Editing a nanobody against a Streptomyces ABM domain protein

The starting design is a nanobody of 122 residues, modelled with its three binding loops against a helix, the loop that follows it and a nearby strand of an ABM domain-containing protein from Streptomyces. Every structure and every effect on binding described here comes from computation, not experiment.

Target sequence: MDEAHRFHLTVTASGRLVMQGWWESETTARRKFTSWVGEYGSMPGARITLTDEQQGSVLTTWPGEG

Starting nanobody: QVQLQESGGGLVQAGGSLRLSCAASGSISSILFMGWYRQAPGKEREFVATITSSGRTNYADSVKGRFTISRDNAKNTVYLQMNSLKPEDTAVYYCAVLLPSPINPYILERYWGQGTQVTVSS

Predicted structure:
Amino acid sequence: MDEAHRFHLTVTASGRLVMQGWWESETTARRKFTSWVGEYGSMPGARITLTDEQQGSVLTTWPGEG
Amino acid sequence: QVQLQESGGGLVQAGGSLRLSCAASGSISSILFMGWYRQAPGKEREFVATITSSGRTNYADSVKGRFTISRDNAKNTVYLQMNSLKPEDTAVYYCAVLLPSPINPYILERYWGQGTQVTVSS
């Protein structure tokens, strides 16, 4: 995975892909996560997921666990 | 950090209209979206409508065509225009906002108003 595609952000609505993007900076990707929750998170069935594809781990999701 | 003040509830006859308002104050510059939820006696709290800072709206199917959410960004106030009211719209209506935590901006927090009663009589 090259550095420009390390952090992956997806938005789905009821399982359908709405938007996605990749960033090399975690700080930038987390700002995009917050922005996309603001814009898309209130759609019915919305789910936004930020993944670190180098480590293979989910960093955060909307809706959150808590 | 964020204060919500709801107004506009009351008693109305079926077929009538009401307009709810919710003004947000305090640390409001980071509000992600605002919306309305409602809870009838003996039921779960349910989504009614949301509006984003860019003006994108979403509605529950049960209110589409009858309710309109709008926002005044300069006043950080959200409105819910409720037309063609039915007895089944009777509920406590809650304003809610979503914003990043001021302590940890990676945590998103939903804040609720105290609610305003809407009663629709037949």

Residues are numbered sequentially along each chain, not by an antibody scheme. In the binder's CDR1, L32 and F33 lie against the target helix, with F33 also reaching the target's loop and W62 on its strand. In CDR2, T50, T52, S54, R56 and N58 gather around the target's E39, S42 and P44. In CDR3, L98 and L108 meet the target's W62, L108 also touches its V37, and Y106 rests against its R30. This design is the current lead until an edit betters it.

The first trial is T52->L, in CDR2, where the binder's threonine sits against the target's E39. The mutant's predicted binding is diminished, and the model cannot place it reliably, so its new contacts are unknown. Leucine is larger and has no hydroxyl, which may suit it poorly to a spot beside a charged glutamate.

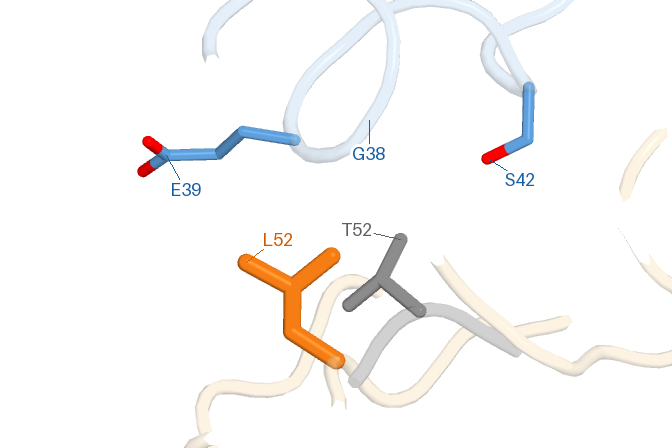
T52->L near the target's G38, E39 and S42, with the old side chain in gray, the new one in orange and target residues in blue. Here and below, any dashes link polar atoms that lie close in one sampled model; the text counts only contacts that most of the models share.

Next comes L32->Q in CDR1, replacing a leucine that leans on T34 of the target helix. This variant is expected to lose much of its affinity, and its position on the target is uncertain. A flexible, polar glutamine is probably a weak substitute for a nonpolar contact with the helix.

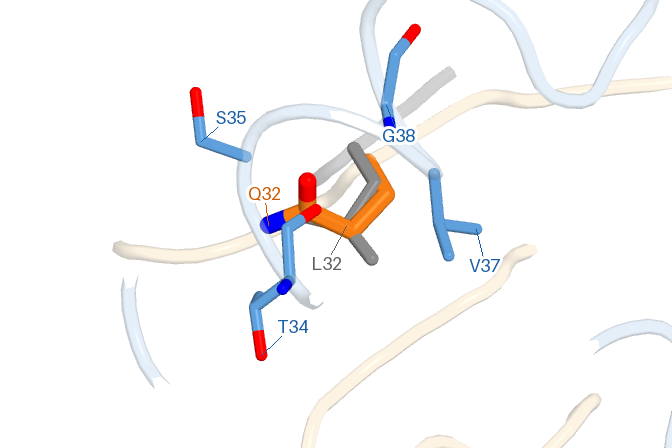
L32->Q beside the target's T34, S35, V37 and G38.

P100->Y changes a CDR3 proline that only grazes the target's T34. The variant seems, in the model, to bind far less strongly than the current lead, and no dependable arrangement emerges. So faint a contact does not explain the loss. Proline restricts the backbone and may help shape the loop, or tyrosine may simply be too large here.

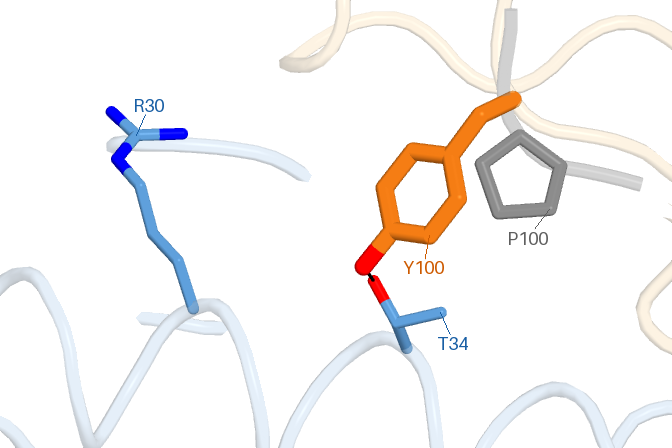
P100->Y with the target's R30 and T34.

The binder's L98, also in CDR3, rests against the target's W62. Once L98->W is made, the predicted interaction is badly undermined, and the complex is too uncertain to read contacts from. Two tryptophans can pack well together, but only with room for both, and this position may not offer it.

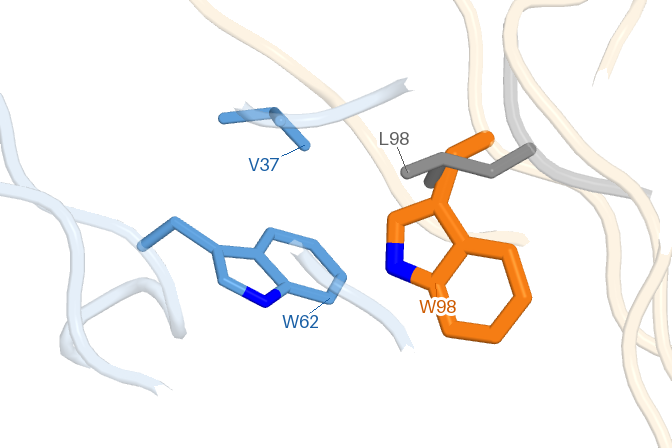
L98->W next to the target's V37 and W62.

L32->T returns to the binder leucine that touches the target's T34. Computed binding is sharply diminished, with no trustworthy placement. Threonine is shorter and partly polar, so it may fail to cover the helix surface as leucine does.

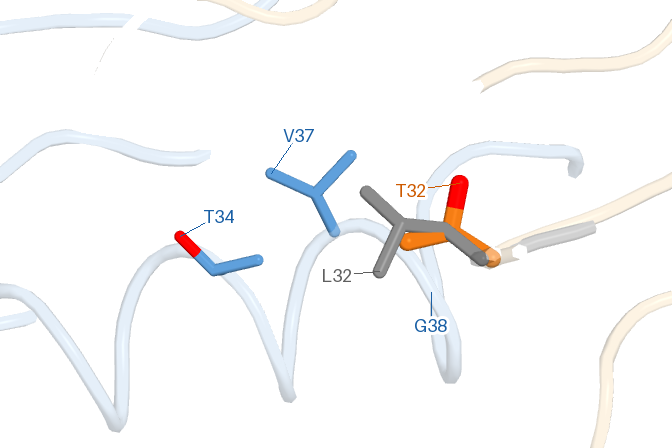
L32->T facing the target's T34, V37 and G38.

F33->L alters the CDR1 phenylalanine that spans the target's G38, G41, S42 and W62. The variant is predicted to lose a great deal of affinity, and the model does not settle on how it sits. Glycines leave the backbone exposed for a flat ring to lie against, and the smaller, branched leucine probably cannot cover the same ground.

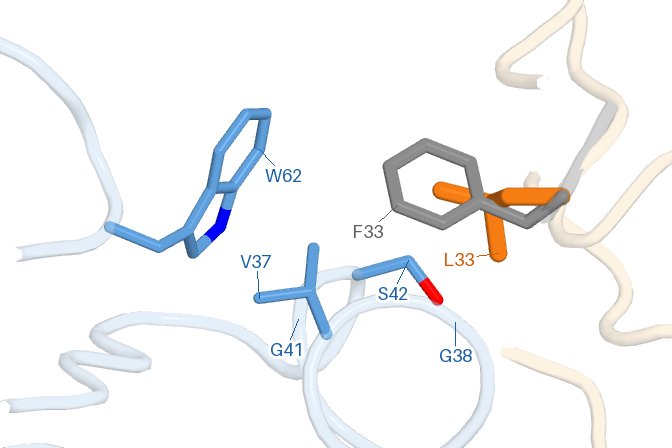
F33->L, laid onto the earlier design's pose, with the target's V37, G38, G41, S42 and W62.

L32->Y puts an aromatic ring in place of the binder leucine at the target's T34. This variant appears to bind less strongly than the current lead, by a smaller predicted margin than the glutamine or threonine versions, and its geometry is also unresolved. The ring may keep some nonpolar contact while fitting the helix less well.

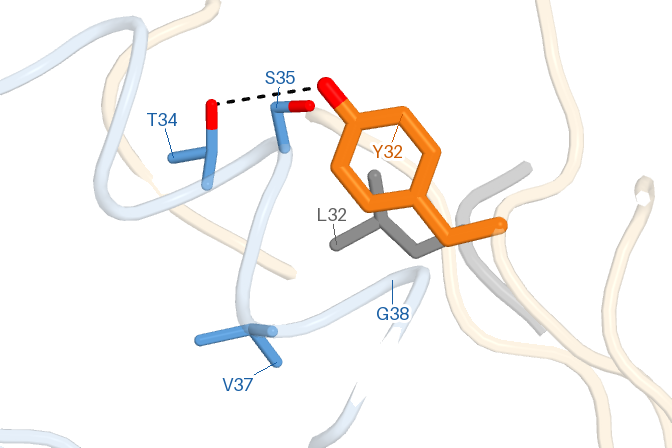
L32->Y alongside the target's T34, S35, V37 and G38.

In CDR2, the binder's N58 hydrogen bonds to the target's S42 and touches P44. With N58->V, the modelled interaction is about preserved. Valine gives up the hydrogen bond but stays against P44, and the binder's R56 gains close contact with the target's E39. Either that bond contributes little or the packing makes up for it. The current lead stays as it is.

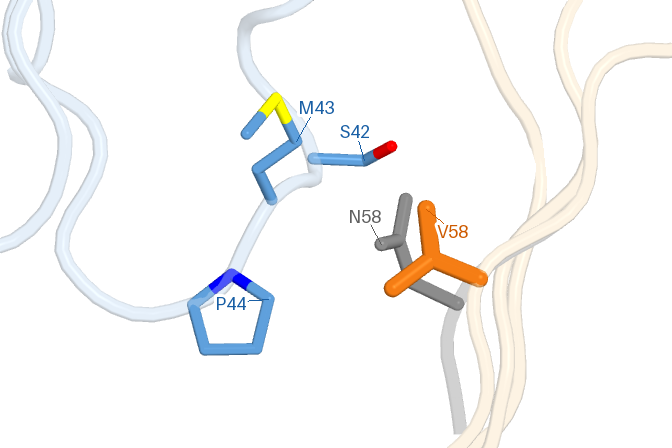
N58->V by the target's S42, M43 and P44.

R56->N replaces a CDR2 arginine that forms a salt bridge with the target's E39 and a hydrogen bond to its backbone. Predicted binding is roughly unchanged, and the edit is not kept. Asparagine cannot make a salt bridge, but it does hydrogen bond to E39. This suggests that a neutral polar partner can serve here about as well as a positive charge.

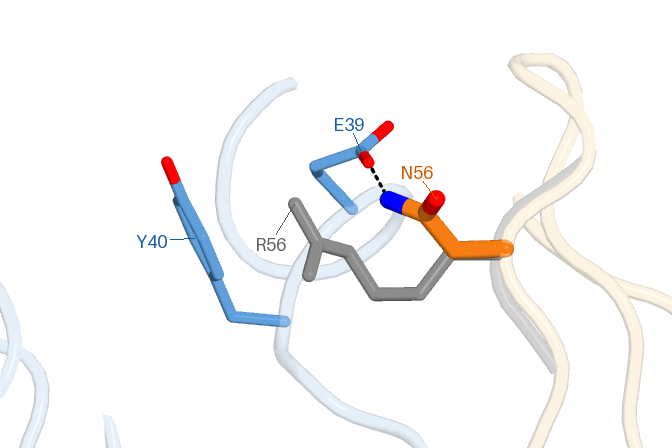
R56->N with the target's E39 and Y40.

L98->F tries a phenylalanine in place of the binder leucine against the target's W62. The variant is expected to lose much of its affinity, and it cannot be positioned with any certainty. Both aromatic replacements are hydrophobic and both fare badly, which points to size or shape as the likely constraint.

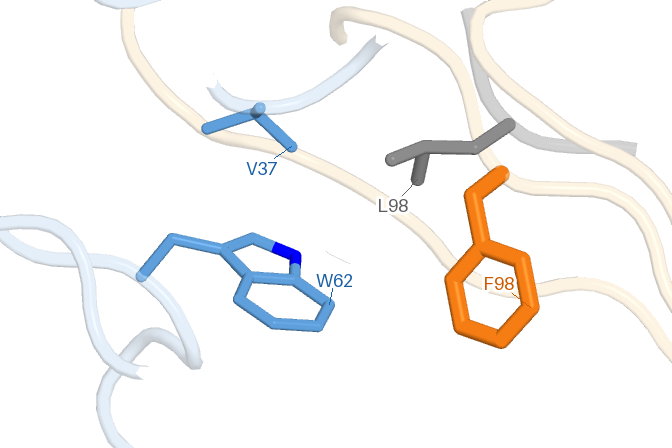
L98->F near the target's V37 and W62.

S54->N edits the CDR2 serine that hydrogen bonds to the target's E39. The prediction is that it binds less strongly than the current lead, with its placement left in doubt. Asparagine can donate a hydrogen bond too, but its longer reach may not match the spacing that suits a short hydroxyl side chain.

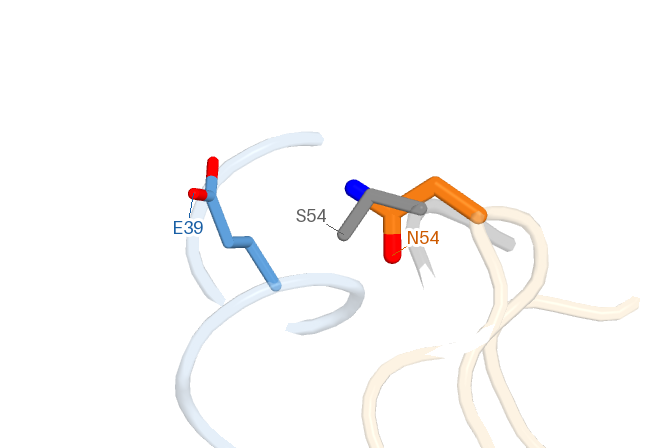
S54->N and the target's E39.

R56->Y revisits the binder arginine paired with the target's E39. With this edit the computed interaction is greatly weakened, and no reliable structure results. Loss of charge alone is an unlikely cause, since asparagine is tolerated. More plausibly, the stiff, bulky ring cannot bring its hydroxyl to the glutamate without disturbing its neighbours.

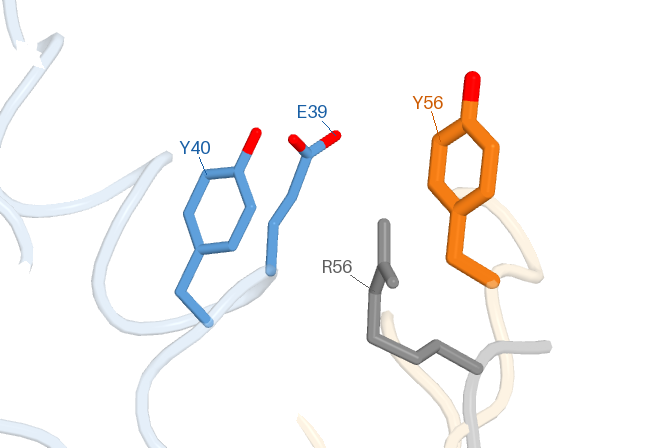
R56->Y beside the target's E39 and Y40.

L32->F offers a purely nonpolar ring where the binder's leucine meets the target's T34. Modelled binding is strongly diminished, and the binding mode is unclear. With polar, shorter and aromatic replacements all falling behind, leucine's particular shape seems to matter as well as its hydrophobicity. The contacts do not explain why tyrosine loses less than phenylalanine.

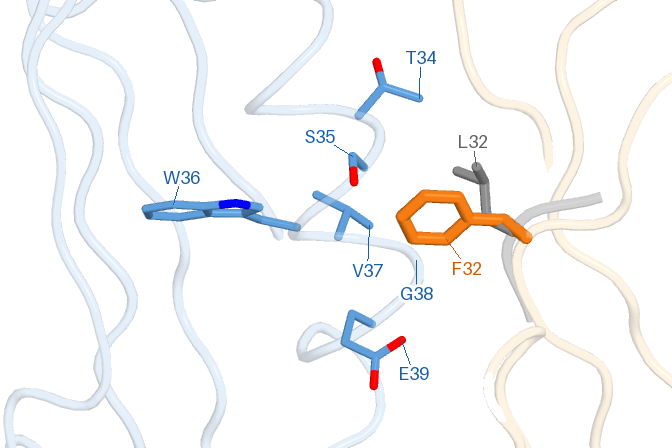
L32->F, laid onto the earlier design's pose, along target residues T34 to E39.

T52->Y replaces the binder threonine lying against the target's E39. The variant is predicted to lose affinity heavily, again without a credible placement. Tyrosine keeps a hydroxyl yet fares worse than leucine, so crowding is a plausible explanation for both results.

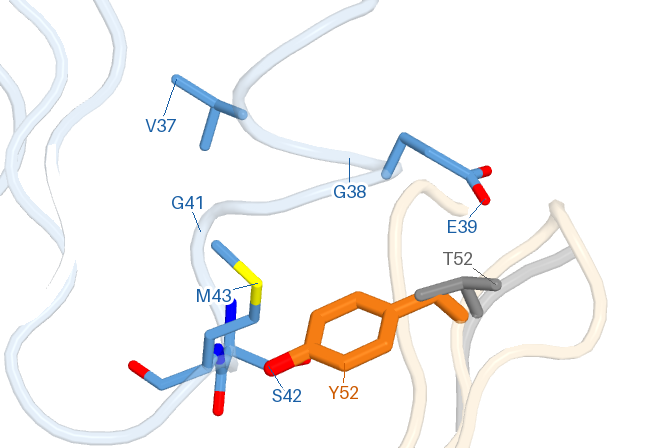
T52->Y, laid onto the earlier design's pose, among the target's V37, G38, E39, G41, S42 and M43.

R110->Y changes a CDR3 arginine that only brushes the target's W62. This variant seems, by the prediction, to bind far more strongly than the current lead. The tyrosine settles against W62, and over in CDR2 the binder's N58 gains close contact with the target's S42. A ring probably gives the tryptophan a broader, firmer surface than the flexible arginine does, joining the binder's L98 and L108 around it. The edit is carried forward, and this variant becomes the current lead.

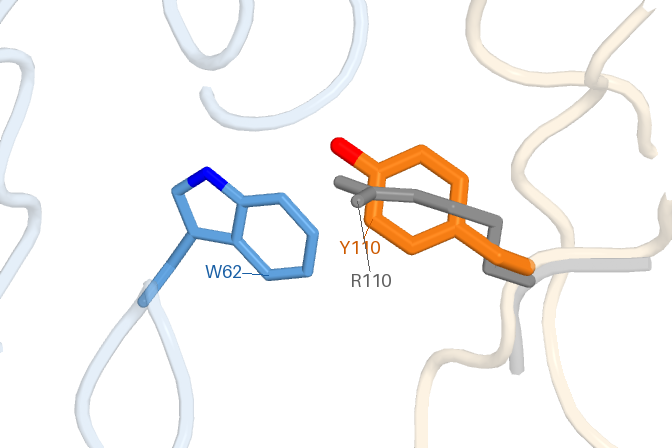
R110->Y with the target's W62.

L98->F is now tried with Y110 in place, again replacing the binder leucine that touches the target's W62. The predicted interaction is once more severely undermined, and the model finds no convincing fit. The same result in both backgrounds supports the inference that position 98 has little room for a ring, even though position 110 takes one against the same tryptophan.

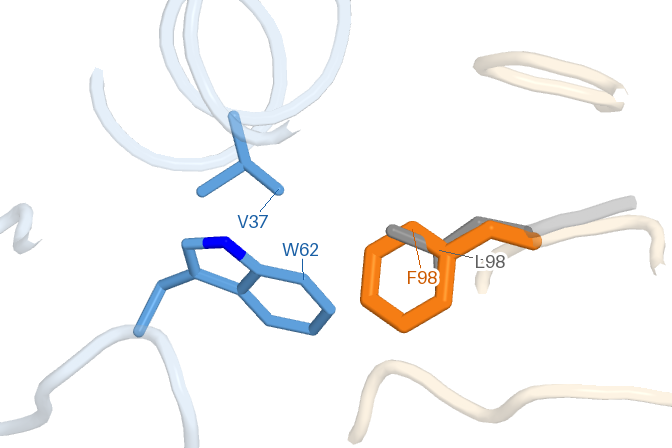
L98->F in the Y110 background, with the target's V37 and W62.

N58->Y edits the binder asparagine that, in the current lead, hydrogen bonds to the target's S42 and lies against S42, M43 and P44. Predicted binding is enhanced. Tyrosine keeps contact with that stretch of loop and trades the bond to S42 for one to the backbone of the target's E39, while the binder's F33 loses touch with the target's G41. The ring likely covers the loop more fully while reaching a new polar partner. This fits the valine result, which suggests the bond to S42 is dispensable. The edit is kept.

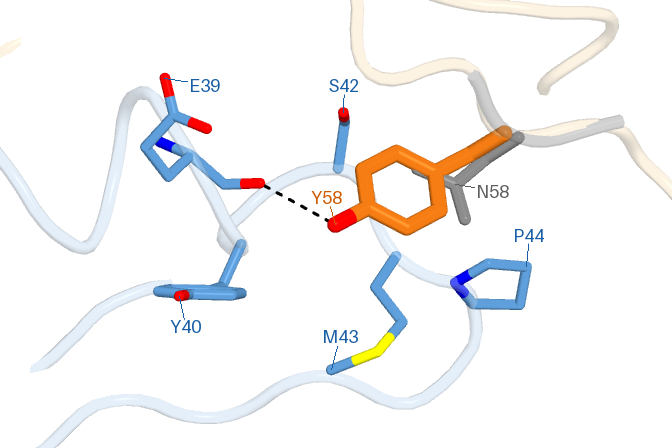
N58->Y with the target's E39, Y40, S42, M43 and P44.

The best design overall is N58->Y + R110->Y. It is predicted to bind far better than the starting nanobody, though its modelled interface carries only moderate confidence.

Final nanobody: QVQLQESGGGLVQAGGSLRLSCAASGSISSILFMGWYRQAPGKEREFVATITSSGRTYYADSVKGRFTISRDNAKNTVYLQMNSLKPEDTAVYYCAVLLPSPINPYILEYYWGQGTQVTVSS

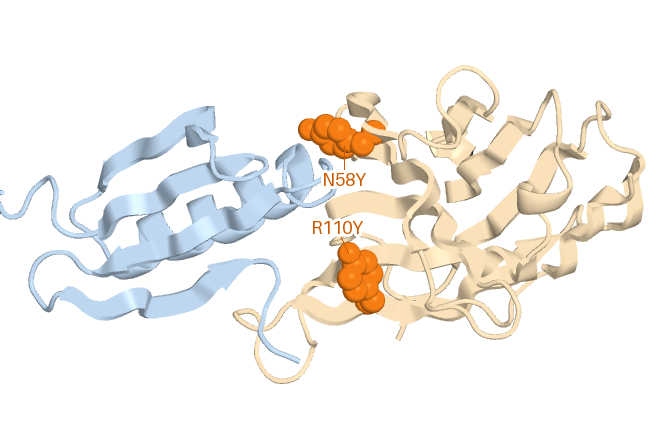
The final complex, with the target in pale blue, the binder in pale orange and the side chains that differ from the start as orange spheres.

For this target, the predictions favor nonpolar cover over W62 and the helix, and polar partners around E39. At W62, that means tyrosine at binder position 110, beside leucines at 98 and 108. Along the helix, it means leucine at 32 against T34 and phenylalanine at 33 over G38 and the neighbouring S42, with proline retained at 100. The target's E39 is best met by small hydroxyl side chains at 52 and 54 and by arginine or asparagine at 56, while its loop from S42 to P44 suits tyrosine at 58. The binder's T50, Y106 and L108 also contribute contacts, but no trial tests alternatives to them.

The predictions disfavor rings at binder positions 32, 52, 56, 98 and 100, polar replacements at 32, a smaller side chain at 33, and longer ones at 52 or 54. Added bulk helps in the model only at 58 and 110, where a tyrosine can lie against the target and apparently leave the central contacts largely in place.